# Tuning an antibody Fv against a RelE family toxin

The surface this antibody covers on its target, a bacterial RelE family toxin, combines arginine-rich helical segments, a pair of acidic residues and a short nonpolar stretch of isoleucine and proline.

Target sequence: MIQSFGDRETERLSAREPVPSLDPRIARVALRKLRQIDAACRLEDLRIPPGNRLELLRVDRAGQYSIRINDQWRICFKWGDAGPEGVEIVDYH

Starting Fv: VH: QVQLQESGPGLVKPSQTLSLTCSFSGFPEDDDDLVLGWIRQPSGKGLEWLAYIDVDDESQYNPSLKSRLTISKDTSKNQVSLKITSVTAADTAVYFCARLYNTRFDYWGQGTLVTVSS VL: DIQMTQSTSSLSASVGDRVTITCRASQRINGNLAWYQQKPGKAVKLLIYYASSLQSGVPSRFSGSGSGTDYTLTISSLQQEDFATYFCQQMMNLRFTFGQGTKLEIK

Folding the sequences together gives this model.
Amino acid sequence: MIQSFGDRETERLSAREPVPSLDPRIARVALRKLRQIDAACRLEDLRIPPGNRLELLRVDRAGQYSIRINDQWRICFKWGDAGPEGVEIVDYH
Amino acid sequence: QVQLQESGPGLVKPSQTLSLTCSFSGFPEDDDDLVLGWIRQPSGKGLEWLAYIDVDDESQYNPSLKSRLTISKDTSKNQVSLKITSVTAADTAVYFCARLYNTRFDYWGQGTLVTVSS
Amino acid sequence: DIQMTQSTSSLSASVGDRVTITCRASQRINGNLAWYQQKPGKAVKLLIYYASSLQSGVPSRFSGSGSGTDYTLTISSLQQEDFATYFCQQMMNLRFTFGQGTKLEIK
Repeated sequence: MIQSFGDRETERLSAREPVPSLDPRIARVALRKLRQIDAACRLEDLRIPPGNRLELLRVDRAGQYSIRINDQWRICFKWGDAGPEGVEIVDYH
Repeated sequence: QVQLQESGPGLVKPSQTLSLTCSFSGFPEDDDDLVLGWIRQPSGKGLEWLAYIDVDDESQYNPSLKSRLTISKDTSKNQVSLKITSVTAADTAVYFCARLYNTRFDYWGQGTLVTVSS
Repeated sequence: DIQMTQSTSSLSASVGDRVTITCRASQRINGNLAWYQQKPGKAVKLLIYYASSLQSGVPSRFSGSGSGTDYTLTISSLQQEDFATYFCQQMMNLRFTFGQGTKLEIK
């Protein structure tokens, strides 16, 4: 279960509210990935599908993981004791 | 009414390429999380995972067989295919298509027997 | 790779019996284990995942337990349809490996 969000837009999208700043196709994929993160029992669950490209981040997001939306967008989060925290859609370009 | 059905040649000669097809249906049309894979069972032996592929053509292979395996999909036909090159008698097995969900295989086809014999 | 060992290749039992099938991993897998049922000519069926979680649609007479390296599948009151081969699979990493199977036969 997602414990917290890293920004308001990600929280709104997860609640199925409109996010005008996101391309509708990106928002659709992002919502699907948010549901995967919310349903995950273990971090390792997120390695499937392999297109998630689950990655431990470094430097300015050290201790966080990301899964891929596309070549530009990712969802970043920390895997806390009670589940995913600070879940945030991030423009990686 | 999820269905997975394997199709293969039945008999293949040594050194040839074995081609398998899995036809799938009954999954939601917008299931962008669908991951299909191949598992085989040689006669009297255990199961061996081969490969899996997702809707974005991202794939993984069993490292012990990776050099001989190619997995691909044809979305227009709802099919996933596996090729195994340079086959030997050791590749004789029942081949299963299965859905990979959160590190487990929760739906399986009935399998198709492939025999490698000269 | 994580080797999965089912030390018993076959068991004989009667309808109504309580049956246990064991599986051992070559290293700790911390409950990351699945159990499957295989009958000739039928699709393989997932029974248990995460060592003890019952897959939807599986009868409650099936249960799983274990931790670390040692795991068991239990059938509390064996039914005629339960005569099959049972496999374990480690879910610990993505290099999936299976036990060699335990065939449950009519006594």

Every structure and binding outcome here is a computed prediction, with no measurement behind it. Binder residues carry H: or L: for the heavy or light chain, and unprefixed residues belong to the target. Numbering is sequential along each chain. Each design is compared with its parent, the best design so far.

## 1. H:Val35→Leu

In CDR-H1, H:Val35 rests against Ile48, Pro49 and Pro50. The bottom line on leucine is poorer predicted binding. The variant has no reliable modelled pose, but a longer side chain may crowd this nonpolar stretch.

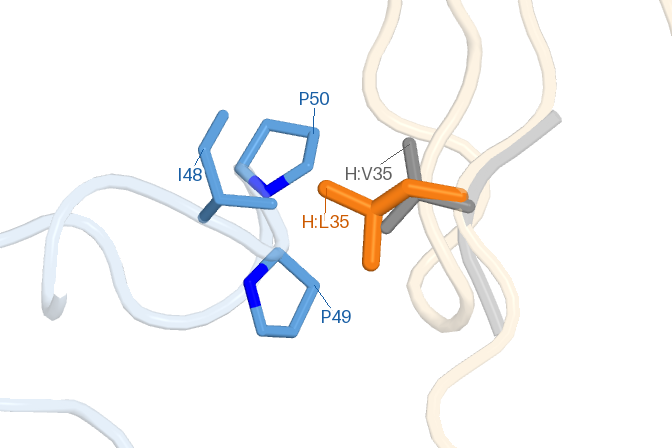
H:Val35→Leu laid onto the parent's pose, with the old side chain gray, the new one orange, and target Ile48, Pro49 and Pro50 blue. Only one of the repeated predictions is pictured each time, with dashes for its possible hydrogen bonds; some don't hold up in repeat predictions, and the text doesn't count them.

## 2. H:Asp54→Ile

H:Asp54, in CDR-H2, touches Pro49 and Pro50 and hydrogen-bonds to the Gly51 backbone. Isoleucine renders the binder far less potent in the prediction. Its placement is uncertain, but its side chain cannot form that hydrogen bond, a likely cost.

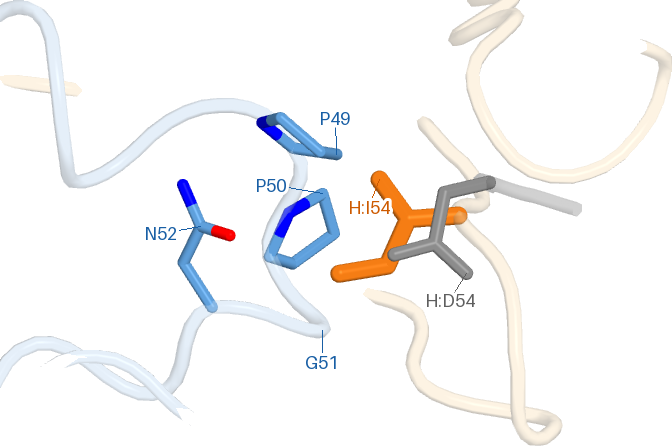
H:Asp54→Ile laid onto the parent's pose, beside target Pro49, Pro50, Gly51 and Asn52.

## 3. H:Asp33→Glu

H:Asp33, in CDR-H1, forms a salt bridge with Arg32 and a hydrogen bond with Gln36. With glutamate, predicted binding stays put. H:Glu33 touches both residues and keeps the hydrogen bond but loses the salt bridge, suggesting that this particular bridge is not decisive. Aspartate is retained.

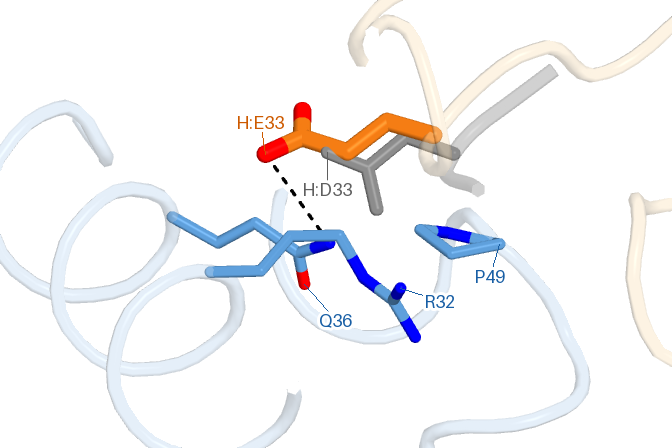
H:Asp33→Glu with target Arg32, Gln36 and Pro49.

## 4. H:Asp54→Leu

Leucine now replaces the aspartate that meets the two prolines and the Gly51 backbone. Against the parent, computed binding is worse. No dependable pose emerges. As with isoleucine, nonpolar bulk seems a poor exchange for the hydrogen bond, although the penalty is smaller.

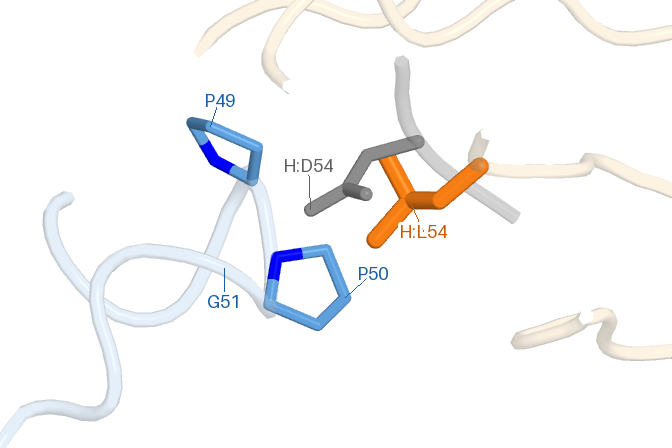
H:Asp54→Leu with target Pro49, Pro50 and Gly51.

## 5. H:Tyr52→Arg

H:Tyr52, in CDR-H2, lies against Ile48 and Pro50. Arginine is expected to weaken binding greatly. The variant cannot be placed with confidence. Plausibly, a flexible, charged side chain covers this nonpolar patch poorly compared with an aromatic ring, and the target's arginines may repel it.

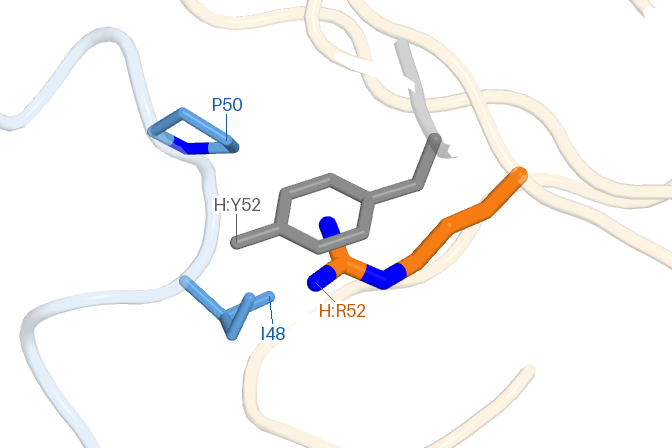
H:Tyr52→Arg with target Ile48 and Pro50.

## 6. H:Val35→Ile

Isoleucine keeps the branching of H:Val35 and adds one carbon where it meets Ile48, Pro49 and Pro50. This variant is predicted to bind less tightly than the parent. Its contacts are unresolved, but the losses with both leucine and isoleucine suggest little room beyond valine.

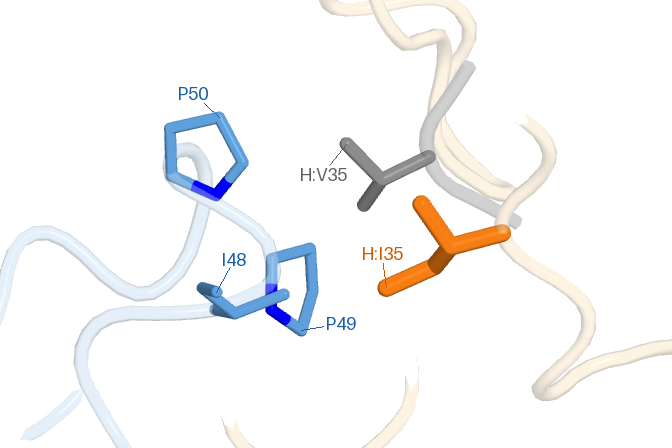
H:Val35→Ile with target Ile48, Pro49 and Pro50.

## 7. H:Asp54→Gly

Glycine removes the side chain that touches Pro49 and Pro50 and bonds to Gly51. The predicted verdict is much poorer binding. There is no trustworthy pose to inspect. All three replacements lack aspartate's polar group, which points to the hydrogen bond, and glycine may also loosen the loop. The starting Fv remains the parent.

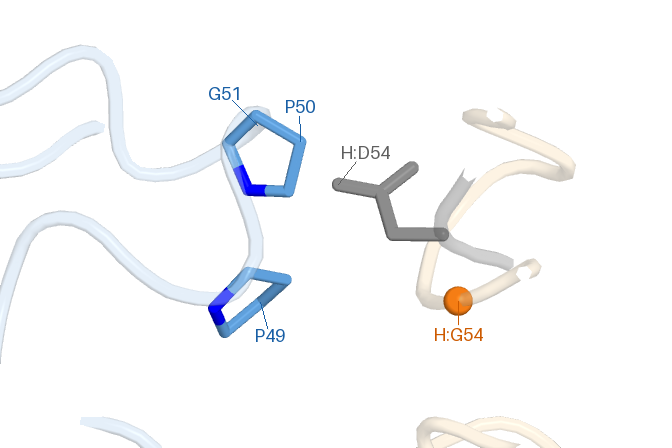
H:Asp54→Gly with target Pro49, Pro50 and Gly51.

## 8. H:Asp32→Glu

H:Asp32, in CDR-H1, sits against Arg32 and forms a salt bridge with it. Glutamate makes the Fv a more potent binder in the model. H:Glu32 keeps those contacts and adds a salt bridge to Arg28, probably because its extra carbon brings the charge within reach of both arginines. This design becomes the parent.

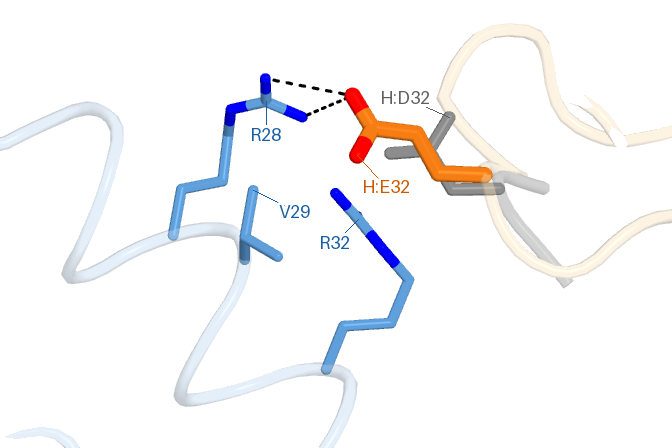
H:Asp32→Glu with target Arg28, Val29 and Arg32.

## 9. L:Leu94→Gly

L:Leu94, in CDR-L3, leans on Arg47 and Ile48. With glycine, predicted binding goes up sharply.

L:Gly94 itself only grazes Glu44 and Arg47, but contacts shift elsewhere. H:Thr103 and L:Asn32 give up their hydrogen bonds to Arg42 and settle against Glu44. L:Asn32 also stops packing against Arg42, while the L:Asn30 backbone gains a hydrogen bond to that arginine. Removing bulk, or freeing the backbone, may let the Fv seat itself better. The substitution is carried forward.

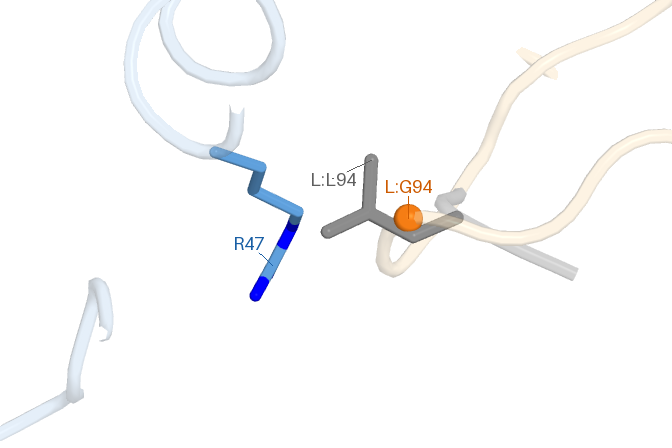
L:Leu94→Gly beside target Arg47, with the parent laid onto the variant's pose.

## 10. L:Tyr50→Phe

In CDR-L2, L:Tyr50 contacts Cys41, Arg42 and Asp45 and hydrogen-bonds to Asp45. Compared with the parent, phenylalanine gives worse computed binding. The ring still touches all three residues, but the hydrogen bond is gone, so the hydroxyl probably accounts for the difference. Tyrosine stays.

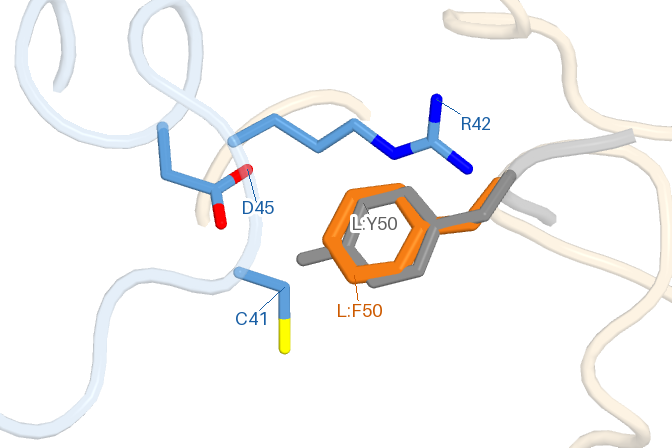
L:Tyr50→Phe with target Cys41, Arg42 and Asp45.

## 11. H:Asn102→Lys

H:Asn102, in CDR-H3, rests on Asp45. Lysine is expected to improve binding. It keeps that contact and adds a hydrogen bond to the Ala39 backbone, although the bond between L:Asn30 and Arg42 disappears. Lysine's reach likely helps, and its positive charge may suit the neighboring Asp45. This design is the new parent.

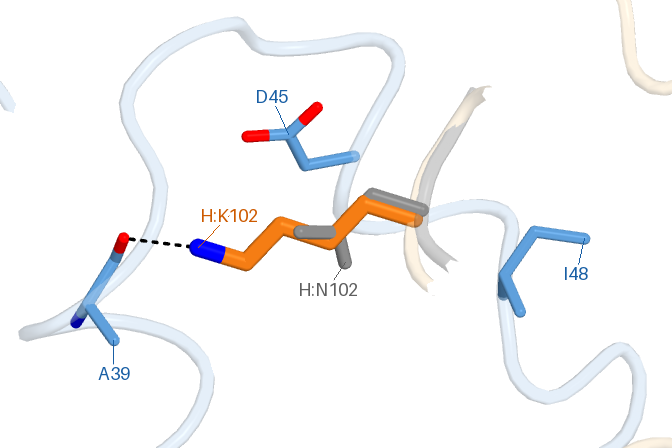
H:Asn102→Lys with target Ala39, Asp45 and Ile48.

## 12. L:Met92→Leu

L:Met92, in CDR-L3, lies against Glu44. By prediction, the leucine variant should bind about as well as the parent. Leucine makes the same contact, so either nonpolar side chain appears adequate. The parent keeps methionine.

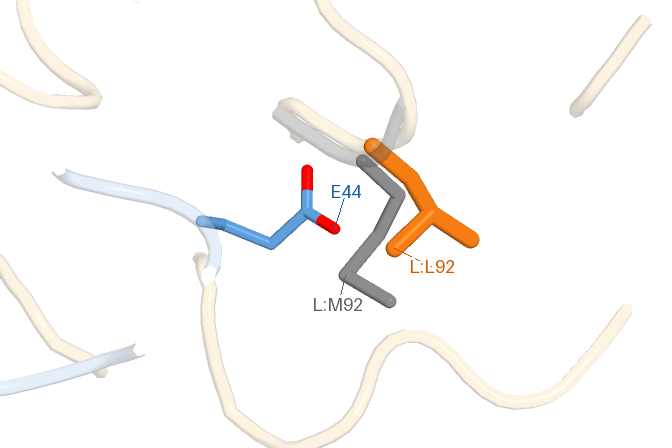
L:Met92→Leu with target Glu44.

## 13. H:Leu100→Pro

H:Leu100, in CDR-H3, contacts Ile48. The upshot of proline is improved predicted binding. H:Pro100 hardly reaches Ile48, so the contacts do not explain the gain. Proline's restricted backbone might hold the loop in a favorable shape. The substitution joins the parent.

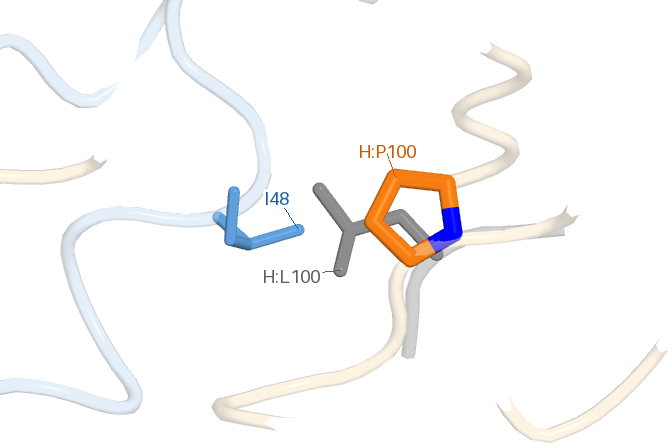
H:Leu100→Pro with target Ile48.

## 14. H:Ser59→Asn

H:Ser59, in CDR-H2, just brushes Pro50. Asparagine leaves the modelled binder neither more nor less potent. Its contact is equally faint, suggesting a position at the edge of the interface. Serine is retained.

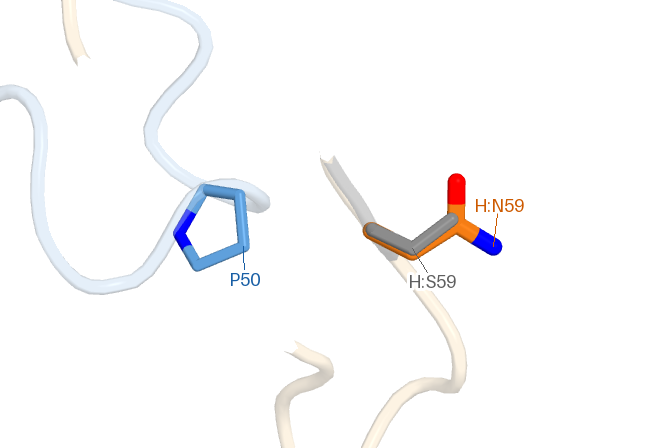
H:Ser59→Asn with target Pro50.

## 15. L:Asn93→Asp

L:Asn93, in CDR-L3, hydrogen-bonds to Arg47 and, through its backbone, to Glu44. With aspartate, computed binding holds roughly steady.

L:Asp93 loses both bonds and only skims Arg47, despite their opposite charges. L:Asn32 trades packing for a hydrogen bond to Glu44, L:Met91 loses its Glu44 contact, and the L:Met92 backbone bonds to Arg47. These gains and losses may cancel. The parent is unchanged.

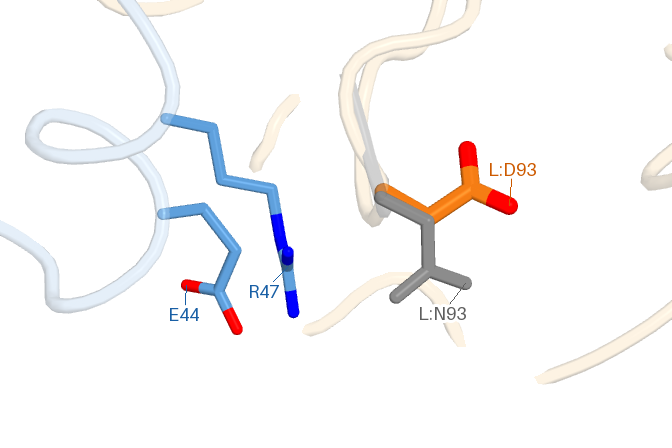
L:Asn93→Asp with target Glu44 and Arg47.

## 16. L:Met92→Arg

Arginine puts a positive charge where L:Met92 meets Glu44. Set beside the parent, this design is about equivalent in predicted binding. L:Arg92 makes only glancing contact with Glu44 and forms no salt bridge, while L:Asn32 leaves Glu44 and hydrogen-bonds to Arg42. Together with the leucine result, this suggests a tolerant position. Methionine stays.

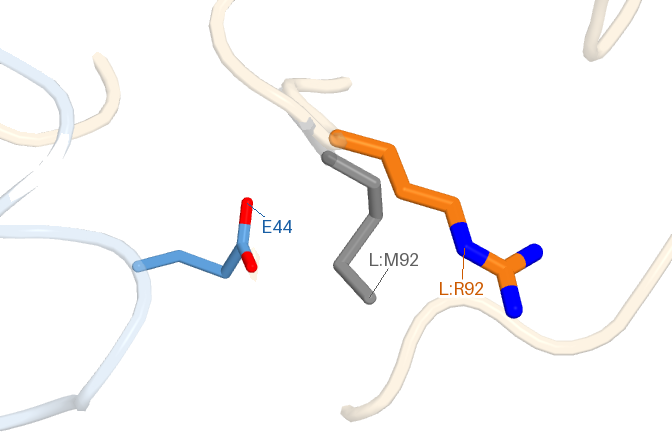
L:Met92→Arg with target Glu44.

## The resulting Fv

Design 13 is the best overall. It carries H:Asp32→Glu, H:Leu100→Pro, H:Asn102→Lys and L:Leu94→Gly, has a well-defined modelled interface, and is predicted to bind far better than the starting Fv.

Final sequence: VH: QVQLQESGPGLVKPSQTLSLTCSFSGFPEDDEDLVLGWIRQPSGKGLEWLAYIDVDDESQYNPSLKSRLTISKDTSKNQVSLKITSVTAADTAVYFCARPYKTRFDYWGQGTLVTVSS VL: DIQMTQSTSSLSASVGDRVTITCRASQRINGNLAWYQQKPGKAVKLLIYYASSLQSGVPSRFSGSGSGTDYTLTISSLQQEDFATYFCQQMMNGRFTFGQGTKLEIK

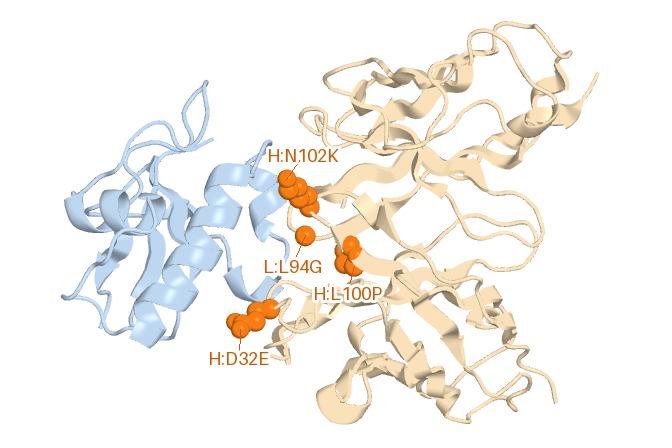
The whole final complex, with the target pale blue, the binder pale orange, and side chains that differ from the start as orange spheres.

## What this target wants from a binder

Facing the target's Arg28, Arg32 and Arg53, the predictions favor acidic side chains. H:Glu32 spans Arg28 and Arg32, H:Asp33 engages Arg32 and Gln36, and H:Glu58, which is not varied here, pairs with Arg53.

Over Ile48, Pro49 and Pro50, they favor the compact H:Val35 and aromatic H:Tyr52, with H:Asp54 bonding to the adjacent Gly51 backbone. Around Asp45 they favor hydrogen-bond donors: the hydroxyl of L:Tyr50 and the long side chain of H:Lys102, which reaches Ala39. Glu44 is met by H:Thr103, L:Asn32 and L:Met91 through L:Asn93, a region that tolerates the substitutions tried. L:Gly94 and H:Pro100 are preferred to leucine despite making little contact, possibly through their effects on loop shape.

The predictions argue against enlarging H:Val35, putting arginine in place of H:Tyr52, or removing the polar group from H:Asp54 or L:Tyr50.